Biochemist: The methionine that begins our target, a DUF1488 domain-containing protein from Alphaproteobacteria, lies against two helices of an 83-residue minibinder.

The target is: MAVAGGDYVHFVVEYGGKIEKCRVTETALLNRERMSRKDAGYAQLIAIFVRHRAEIEHLALAKLQRQGHSDRGVVVTTEDLNH

The starting binder is: MDMRAIRRIIEVLEIFIDLNGKDPKKRQSVEMAAEVKSKLQGGRYQAALSALASYAAELRKKDPEAADLLADIYEVLKSALAS

Predicted structure:
Amino acid sequence: MAVAGGDYVHFVVEYGGKIEKCRVTETALLNRERMSRKDAGYAQLIAIFVRHRAEIEHLALAKLQRQGHSDRGVVVTTEDLNH
Amino acid sequence: MDMRAIRRIIEVLEIFIDLNGKDPKKRQSVEMAAEVKSKLQGGRYQAALSALASYAAELRKKDPEAADLLADIYEVLKSALAS
């Protein structure tokens, strides 16, 4: 389950007994698969997210562990996903 | 019954409503998502499941991204109720 919008794919994880709002940047997803922005509608971005969900959710959880809960949620960036 | 999955569904519906709530092209899809969320919050799980199936079919041509999301939520909810 994911929602594309505002240059992100939005998703949720469970952390510390709470459902935490997360998002991953469009740029991070495109770079992960070396896809051009012109080829990436919302359906394609969600498909990239689904293919890499375990990695992206793990990075989100790792950031939550370091940062704690946040009202704005966690953002997974190009730097996180591509080192 | 997997109540964690149901709480995840509610959060994803909230994200969809928040992202699309001011887009007049998405008015129907947002209303349908809000009705599903209301049913889930009220513990009307079978009614929510039936609404998801009907709404996904109705949106298939009008808003295929919303239809895909509601179909995905349908499968997650069906599984949550079966566990």
């Amino acid at each position: 389950m994911a929602v594309a919008g505002g240059d992100y794919v939005h998703f949720v994880v469970e952390y510390g007994g709470k459902i935490e709002k997360c998002r991953v940047t469009e740029t991070a997803l495109l770079n992960r698969e070396r896809m051009s922005r012109k080829d990436a509608g919302y359906a394609q971005l969600i498909a990239i997210f689904v293919r890499h969900r375990a990695e992206i959710e793990h990075l989100a959880l790792a950031k939550l562990q370091r940062q704690g809960h946040s009202d704005r949620g966690v953002v997974v960036t190009t730097e996180d996903l591509n080192h | 019954m997997d109540m964690r999955a149901i709480r995840r569904i509610i959060e994803v519906l909230e994200i969809f409503i928040d992202l699309n709530g001011k887009d007049p092209k998405k008015r129907q899809s947002v209303e349908m998502a809000a009705e599903v969320k209301s049913k889930l919050q009220g513990g009307r799980y079978q009614a929510a499941l039936s609404a998801l199936a009907s709404y996904a079919a109705e949106l298939r041509k009008k808003d295929p991204e919303a239809a895909d999301l509601l179909a995905d939520i349908y499968e997650v909810l069906k599984s949550a109720l079966a566990s």

How do they meet?

Structural biologist: Target M1 touches binder I9 and V12 on helix 1, and D72, I73 and V76 on helix 4. Helix 1 also lies across the target's strands. All structures and binding outcomes here are computed, not measured. Each binder mutant is compared with the incumbent, the best design so far.

Biochemist: Binder R8, on helix 1, rests against target V12. What is the net effect of R8L?

Structural biologist: No net effect on predicted binding, so R8 stays. Leucine touches target V12 and I19, and may simply stand in for arginine's hydrocarbon stem.

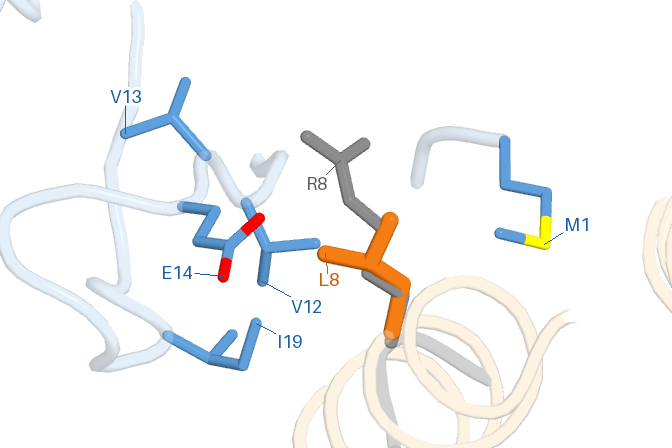
R8L near target V12 and I19, with the old side chain gray, the new one orange and target residues blue. Throughout, dashed lines are the polar contacts of just the one model drawn; the text follows the consensus of the predictions, so the two can differ.

Biochemist: Binder V12 touches target M1 and V12, and binder V76 also meets M1. Does V12M with V76F improve complementarity?

Structural biologist: No, predicted binding worsens. The new methionine adds target A2, V3 and F11, and the phenylalanine keeps M1, but binder I15 loses target V3. Extra bulk at either position may disturb the fit.

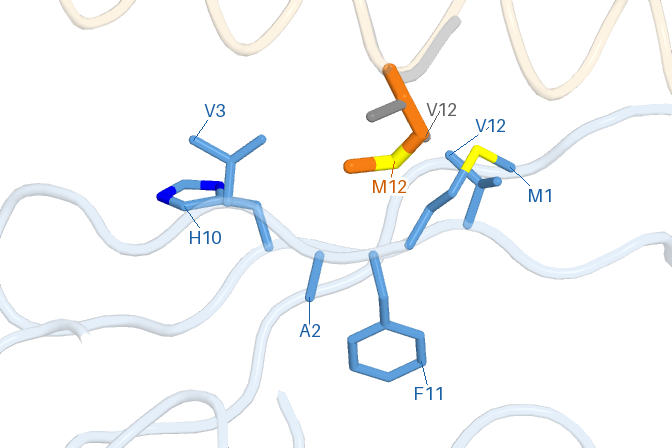
V12M among target M1, A2, V3, F11 and V12.

Biochemist: Binder I73 also sits against target M1. Does I73W improve or worsen binding?

Structural biologist: Worsens it, in the prediction. Tryptophan keeps M1, binder E14 gains a salt bridge to target K21, and binder L19 reaches target G5. However, binder I15 and L69 both lose target V3, suggesting that the large ring shifts the helices.

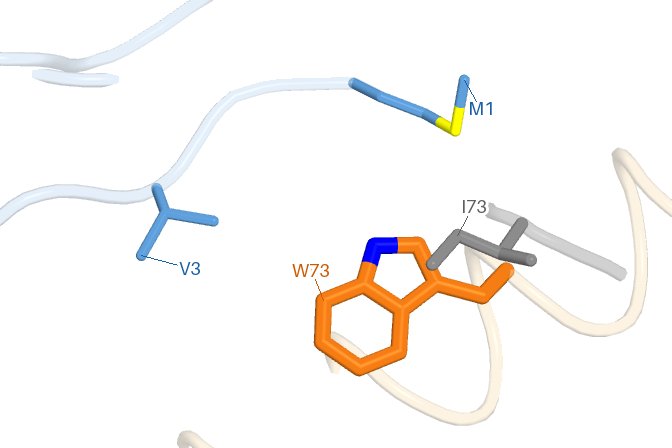
I73W beside target M1 and V3.

Biochemist: What is the net effect of V76K, at another of target M1's neighbours?

Structural biologist: A predicted loss in binding. Lysine still reaches M1, but its charge probably suits that greasy side chain less well than valine does.

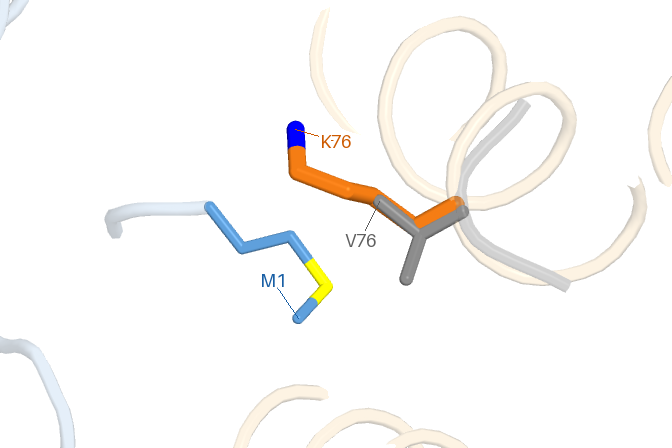
V76K beside target M1.

Biochemist: Binder E65, on helix 4, leans on Y42 in a target helix. Does E65R improve the fit?

Structural biologist: No, modelled binding is about the same, and the starting design remains the incumbent. Arginine also meets Y42, so the sign of the charge seems to matter little.

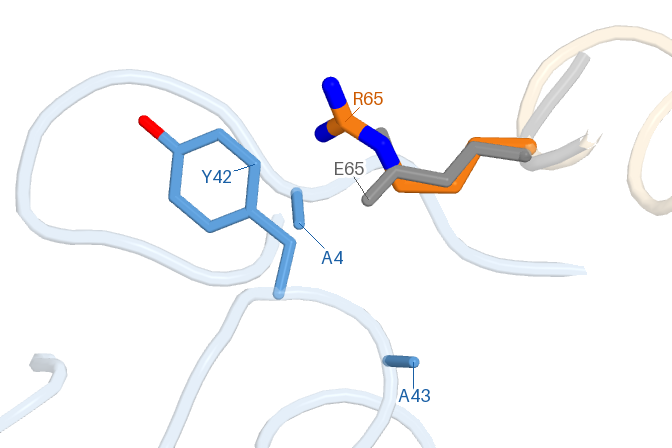
E65R near target A4, Y42 and A43.

Biochemist: Can you tell me whether E65D, shortening that glutamate beside target Y42, improves or worsens binding?

Structural biologist: It improves predicted binding and becomes the incumbent. Aspartate still touches Y42, so the contacts don't explain the gain. A shorter, less flexible side chain may be easier to accommodate.

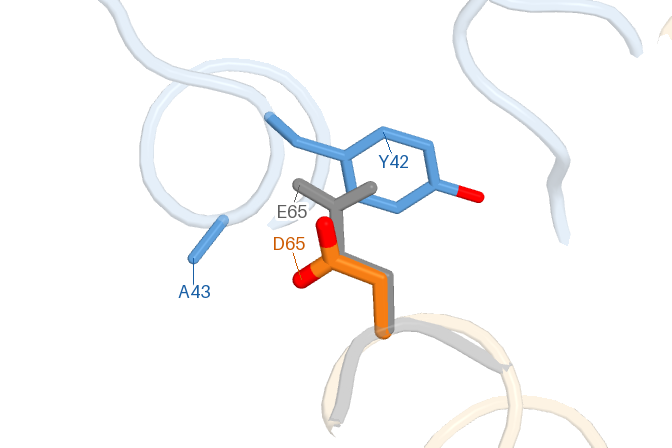
E65D beside target Y42 and A43.

Biochemist: Binder R4, on helix 1, forms a salt bridge with target E14, while binder E35, on helix 2, has no stable target contact. What is the net effect of R4V with E35D?

Structural biologist: A net gain in computed binding, and both are carried forward. Valine rests on target E14 without the salt bridge, and D35 stays off the interface. The bridge appears dispensable, but neither change can be credited alone.

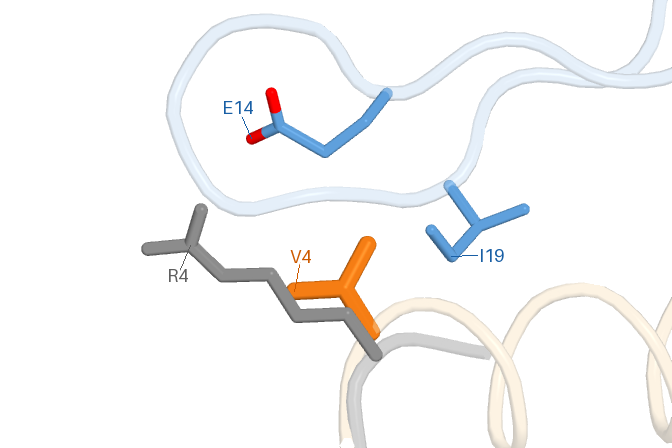
R4V near target E14 and I19.

Biochemist: Binder Q41, on helix 2, also lacks a lasting target contact. Does Q41R improve complementarity?

Structural biologist: No, predicted binding is essentially unchanged, so Q41 stays. The arginine finds no steady partner either. Binder R8 gains a hydrogen bond to the backbone of target V12, without evident benefit.

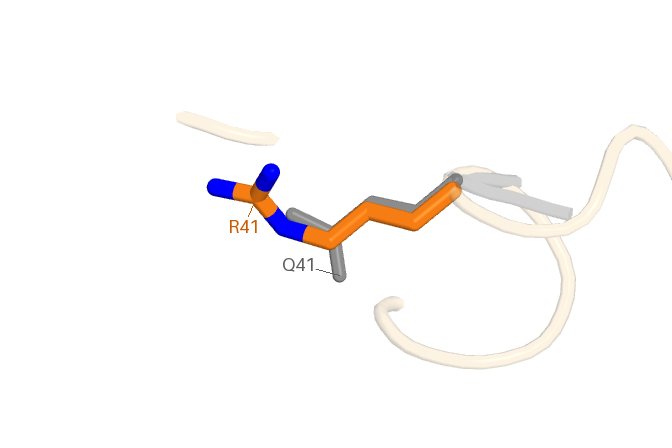
Q41R, with no target residue close enough to draw.

Biochemist: Binder F16, on helix 1, touches target V3, and binder D65 touches target Y42. Does F16M with D65F help or hurt?

Structural biologist: It hurts predicted binding greatly, and the binder can no longer be placed reliably. Losing the ring beside V3, adding one beside Y42, or both could be responsible.

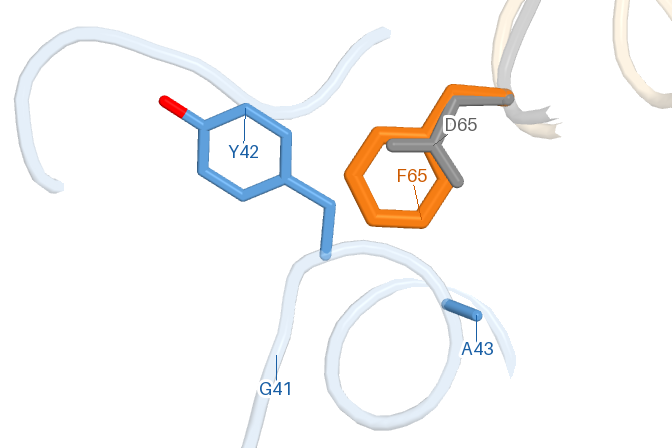
D65F, with the mutant laid onto the earlier design's pose, near target G41, Y42 and A43.

Biochemist: Binder V12 lies against target M1 and V12. What is the net effect of V12N?

Structural biologist: A large predicted loss. Asparagine keeps M1 but loses target V12, although binder R8 hydrogen-bonds to that residue's backbone. A polar amide probably pays to shed its water in this hydrophobic spot.

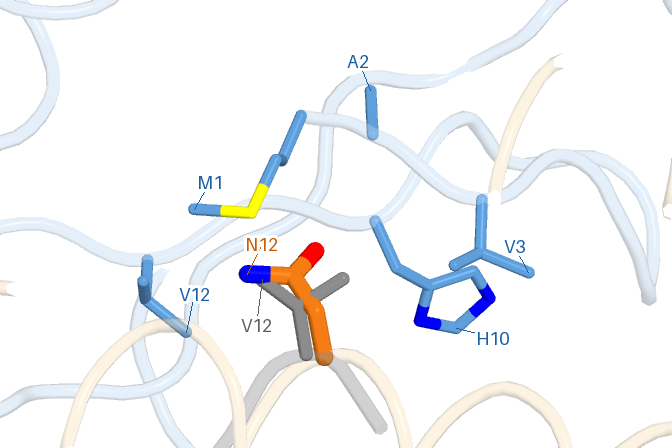
V12N among target M1, V3, H10 and V12.

Biochemist: In the incumbent, R8 touches target V12 and I19. Does R8F improve complementarity?

Structural biologist: No, modelled binding worsens. The ring keeps both and adds target V13 and E14, but binder V12 loses its contact with target V12. Since leucine was tolerated, I suspect the ring's rigid bulk more than the missing charge.

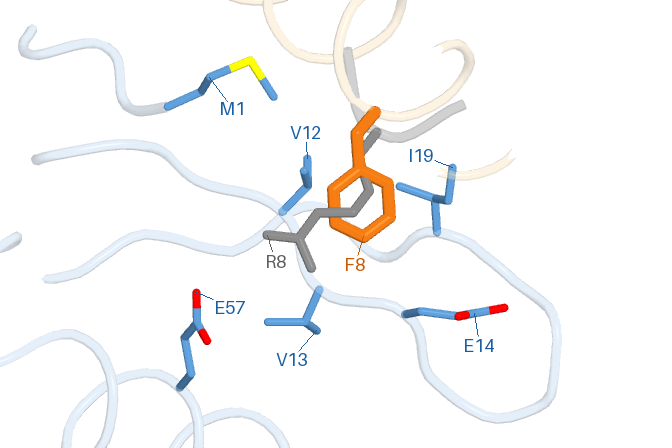
R8F near target V12, V13, E14 and I19.

Biochemist: Binder L19, on helix 1, covers target V3 and H10. Does L19N improve or worsen binding?

Structural biologist: Worsens it sharply, by prediction, leaving no trustworthy bound arrangement. Asparagine is close to leucine in size, which points to polarity as the likely problem.

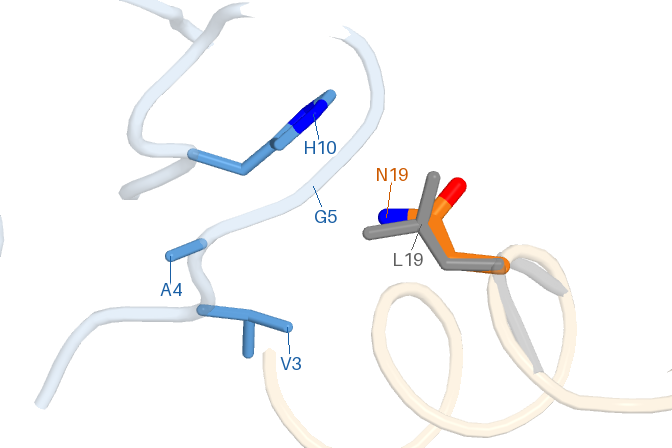
L19N, with the mutant laid onto the earlier design's pose, near target V3, G5 and H10.

Biochemist: Binder L69 reaches target V3 from helix 4. What is the net effect of L69G?

Structural biologist: A net loss in expected binding. Glycine makes no lasting target contact, and a new hydrogen bond from binder R8 to the target V12 backbone doesn't compensate. Glycine probably leaves V3 less covered and may loosen the helix.

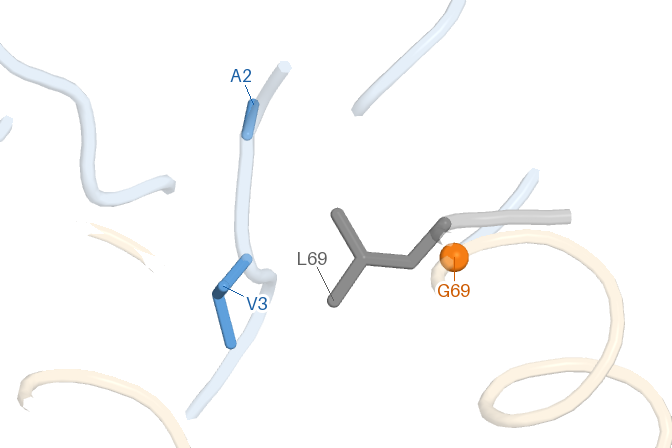
L69G near target A2 and V3.

Biochemist: Binder L19 meets target V3 and H10, and binder D65 meets target Y42. Does L19I with D65E improve the fit?

Structural biologist: No, predicted binding worsens. Isoleucine keeps H10 but loses V3, while glutamate still touches Y42. D65E undoes an earlier gain, so isoleucine isn't necessarily to blame.

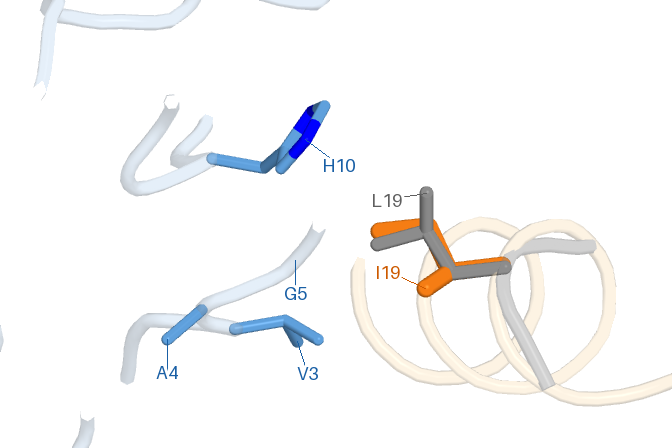
L19I near target V3, G5 and H10.

Biochemist: Does L19V alone, at that same contact with target V3 and H10, improve or worsen binding?

Structural biologist: Neither; it looks neutral in the prediction, and L19 stays. Valine holds both contacts and adds target G5. Binder L69 loses target V3, while binder R8 gains its hydrogen bond to the target V12 backbone. A smaller aliphatic side chain seems sufficient.

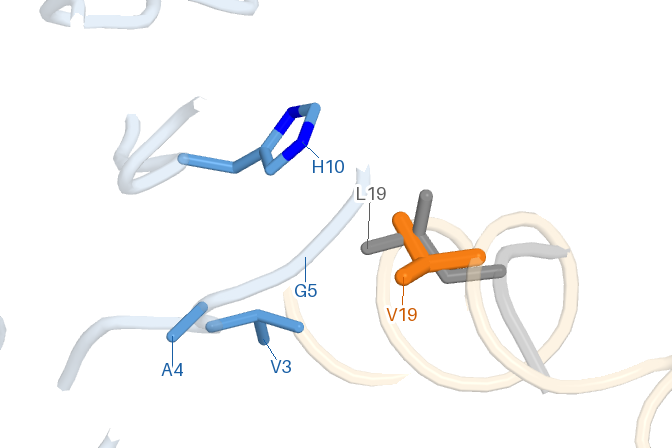
L19V near target V3, G5 and H10.

Biochemist: Binder E11, on helix 1, lies against target I19. What is the net effect of E11A?

Structural biologist: A predicted gain, making this the incumbent. Alanine only grazes target V12, I19 and K21, while binder E14 forms a salt bridge with K21. Removing a carboxylate from a hydrophobic surface may help, as may the new charge pair.

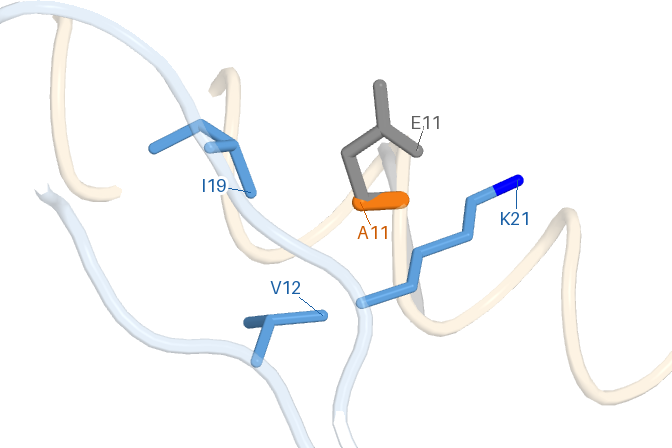
E11A near target V12, I19 and K21.

Biochemist: Binder L19 still rests on target V3 and H10. Does L19H improve complementarity?

Structural biologist: No, computed binding is far worse. Histidine leaves both, touching target G5 and hydrogen-bonding to the backbone of G6 instead. As with asparagine, a polar group seems a poor substitute for aliphatic packing.

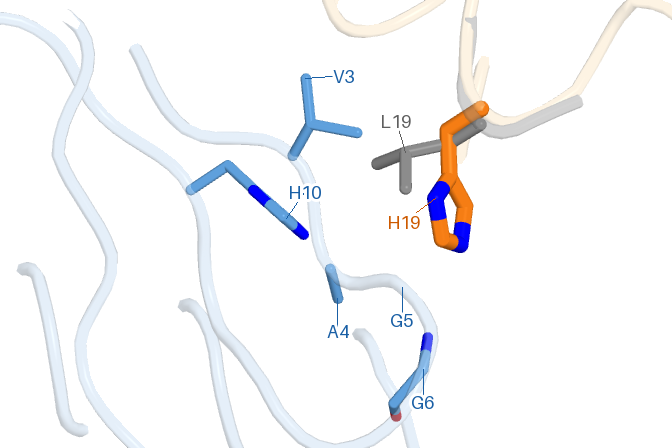
L19H near target V3, G5, G6 and H10.

Biochemist: Binder A11 brushes target V12, I19 and K21, and binder D65 now only skims target Y42 and A43. Does A11D with D65I improve or worsen binding?

Structural biologist: Worsens it, as modelled. Aspartate meets target I19 and isoleucine settles against Y42 and A43, but binder D72 loses both its packing and its hydrogen bond with target M1. That loss or the restored acid could be costly, though the two changes aren't separated.

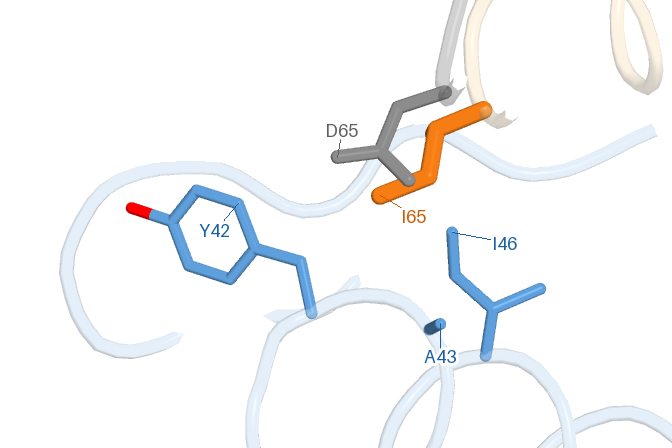
D65I near target Y42, A43 and I46.

Biochemist: Binder R8 touches target V12, while binder D72 lies against target M1 and hydrogen-bonds to its backbone. What is the net effect of R8D with D72M?

Structural biologist: A large loss in predicted binding. Each new residue touches the same partner, but methionine lacks the hydrogen bond. Aspartate also brings negative charge near target E14 and E57, so either change could contribute.

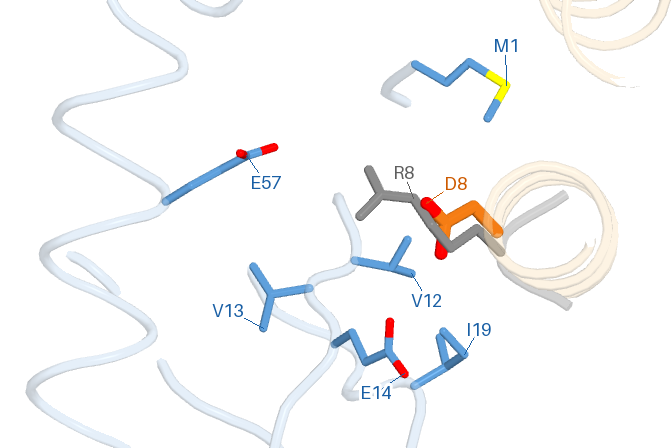
R8D near target V12, E14, I19 and E57.

Biochemist: Which design comes out best overall?

Structural biologist: The incumbent carrying R4V, E11A, E35D and E65D. It is predicted to bind far better than the start, with a confidently modelled interface.

Its sequence is: MDMVAIRRIIAVLEIFIDLNGKDPKKRQSVEMAADVKSKLQGGRYQAALSALASYAAELRKKDPDAADLLADIYEVLKSALAS

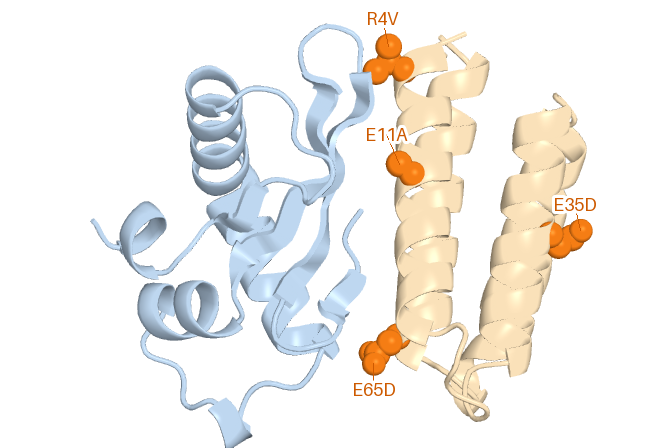
The whole final complex, with the target pale blue, the binder pale orange and side chains that differ from the start as orange spheres.

Biochemist: So what does this target want from a binder?

Structural biologist: The predictions favor a closely fitted hydrophobic face on helices 1 and 4. Binder I9, V12, I73 and V76 surround target M1, with D72 hydrogen-bonding to its backbone. Binder I15, F16, L19 and L69 cover target V3. On the binder, keep valine at 12 and leucine or valine at 19.

Around that core, they favor alanine at binder position 11, aspartate at 65, and arginine or leucine at 8, with binder E14 paired to target K21. Valine at 4 and aspartate at 35 are supported only together.

They disfavor polar side chains at binder positions 12 and 19, lysine at 76, glycine at 69, and bulky rings at 8 and 73. A side chain that touches more of the target can still lower predicted binding, apparently by costing its neighbours their contacts.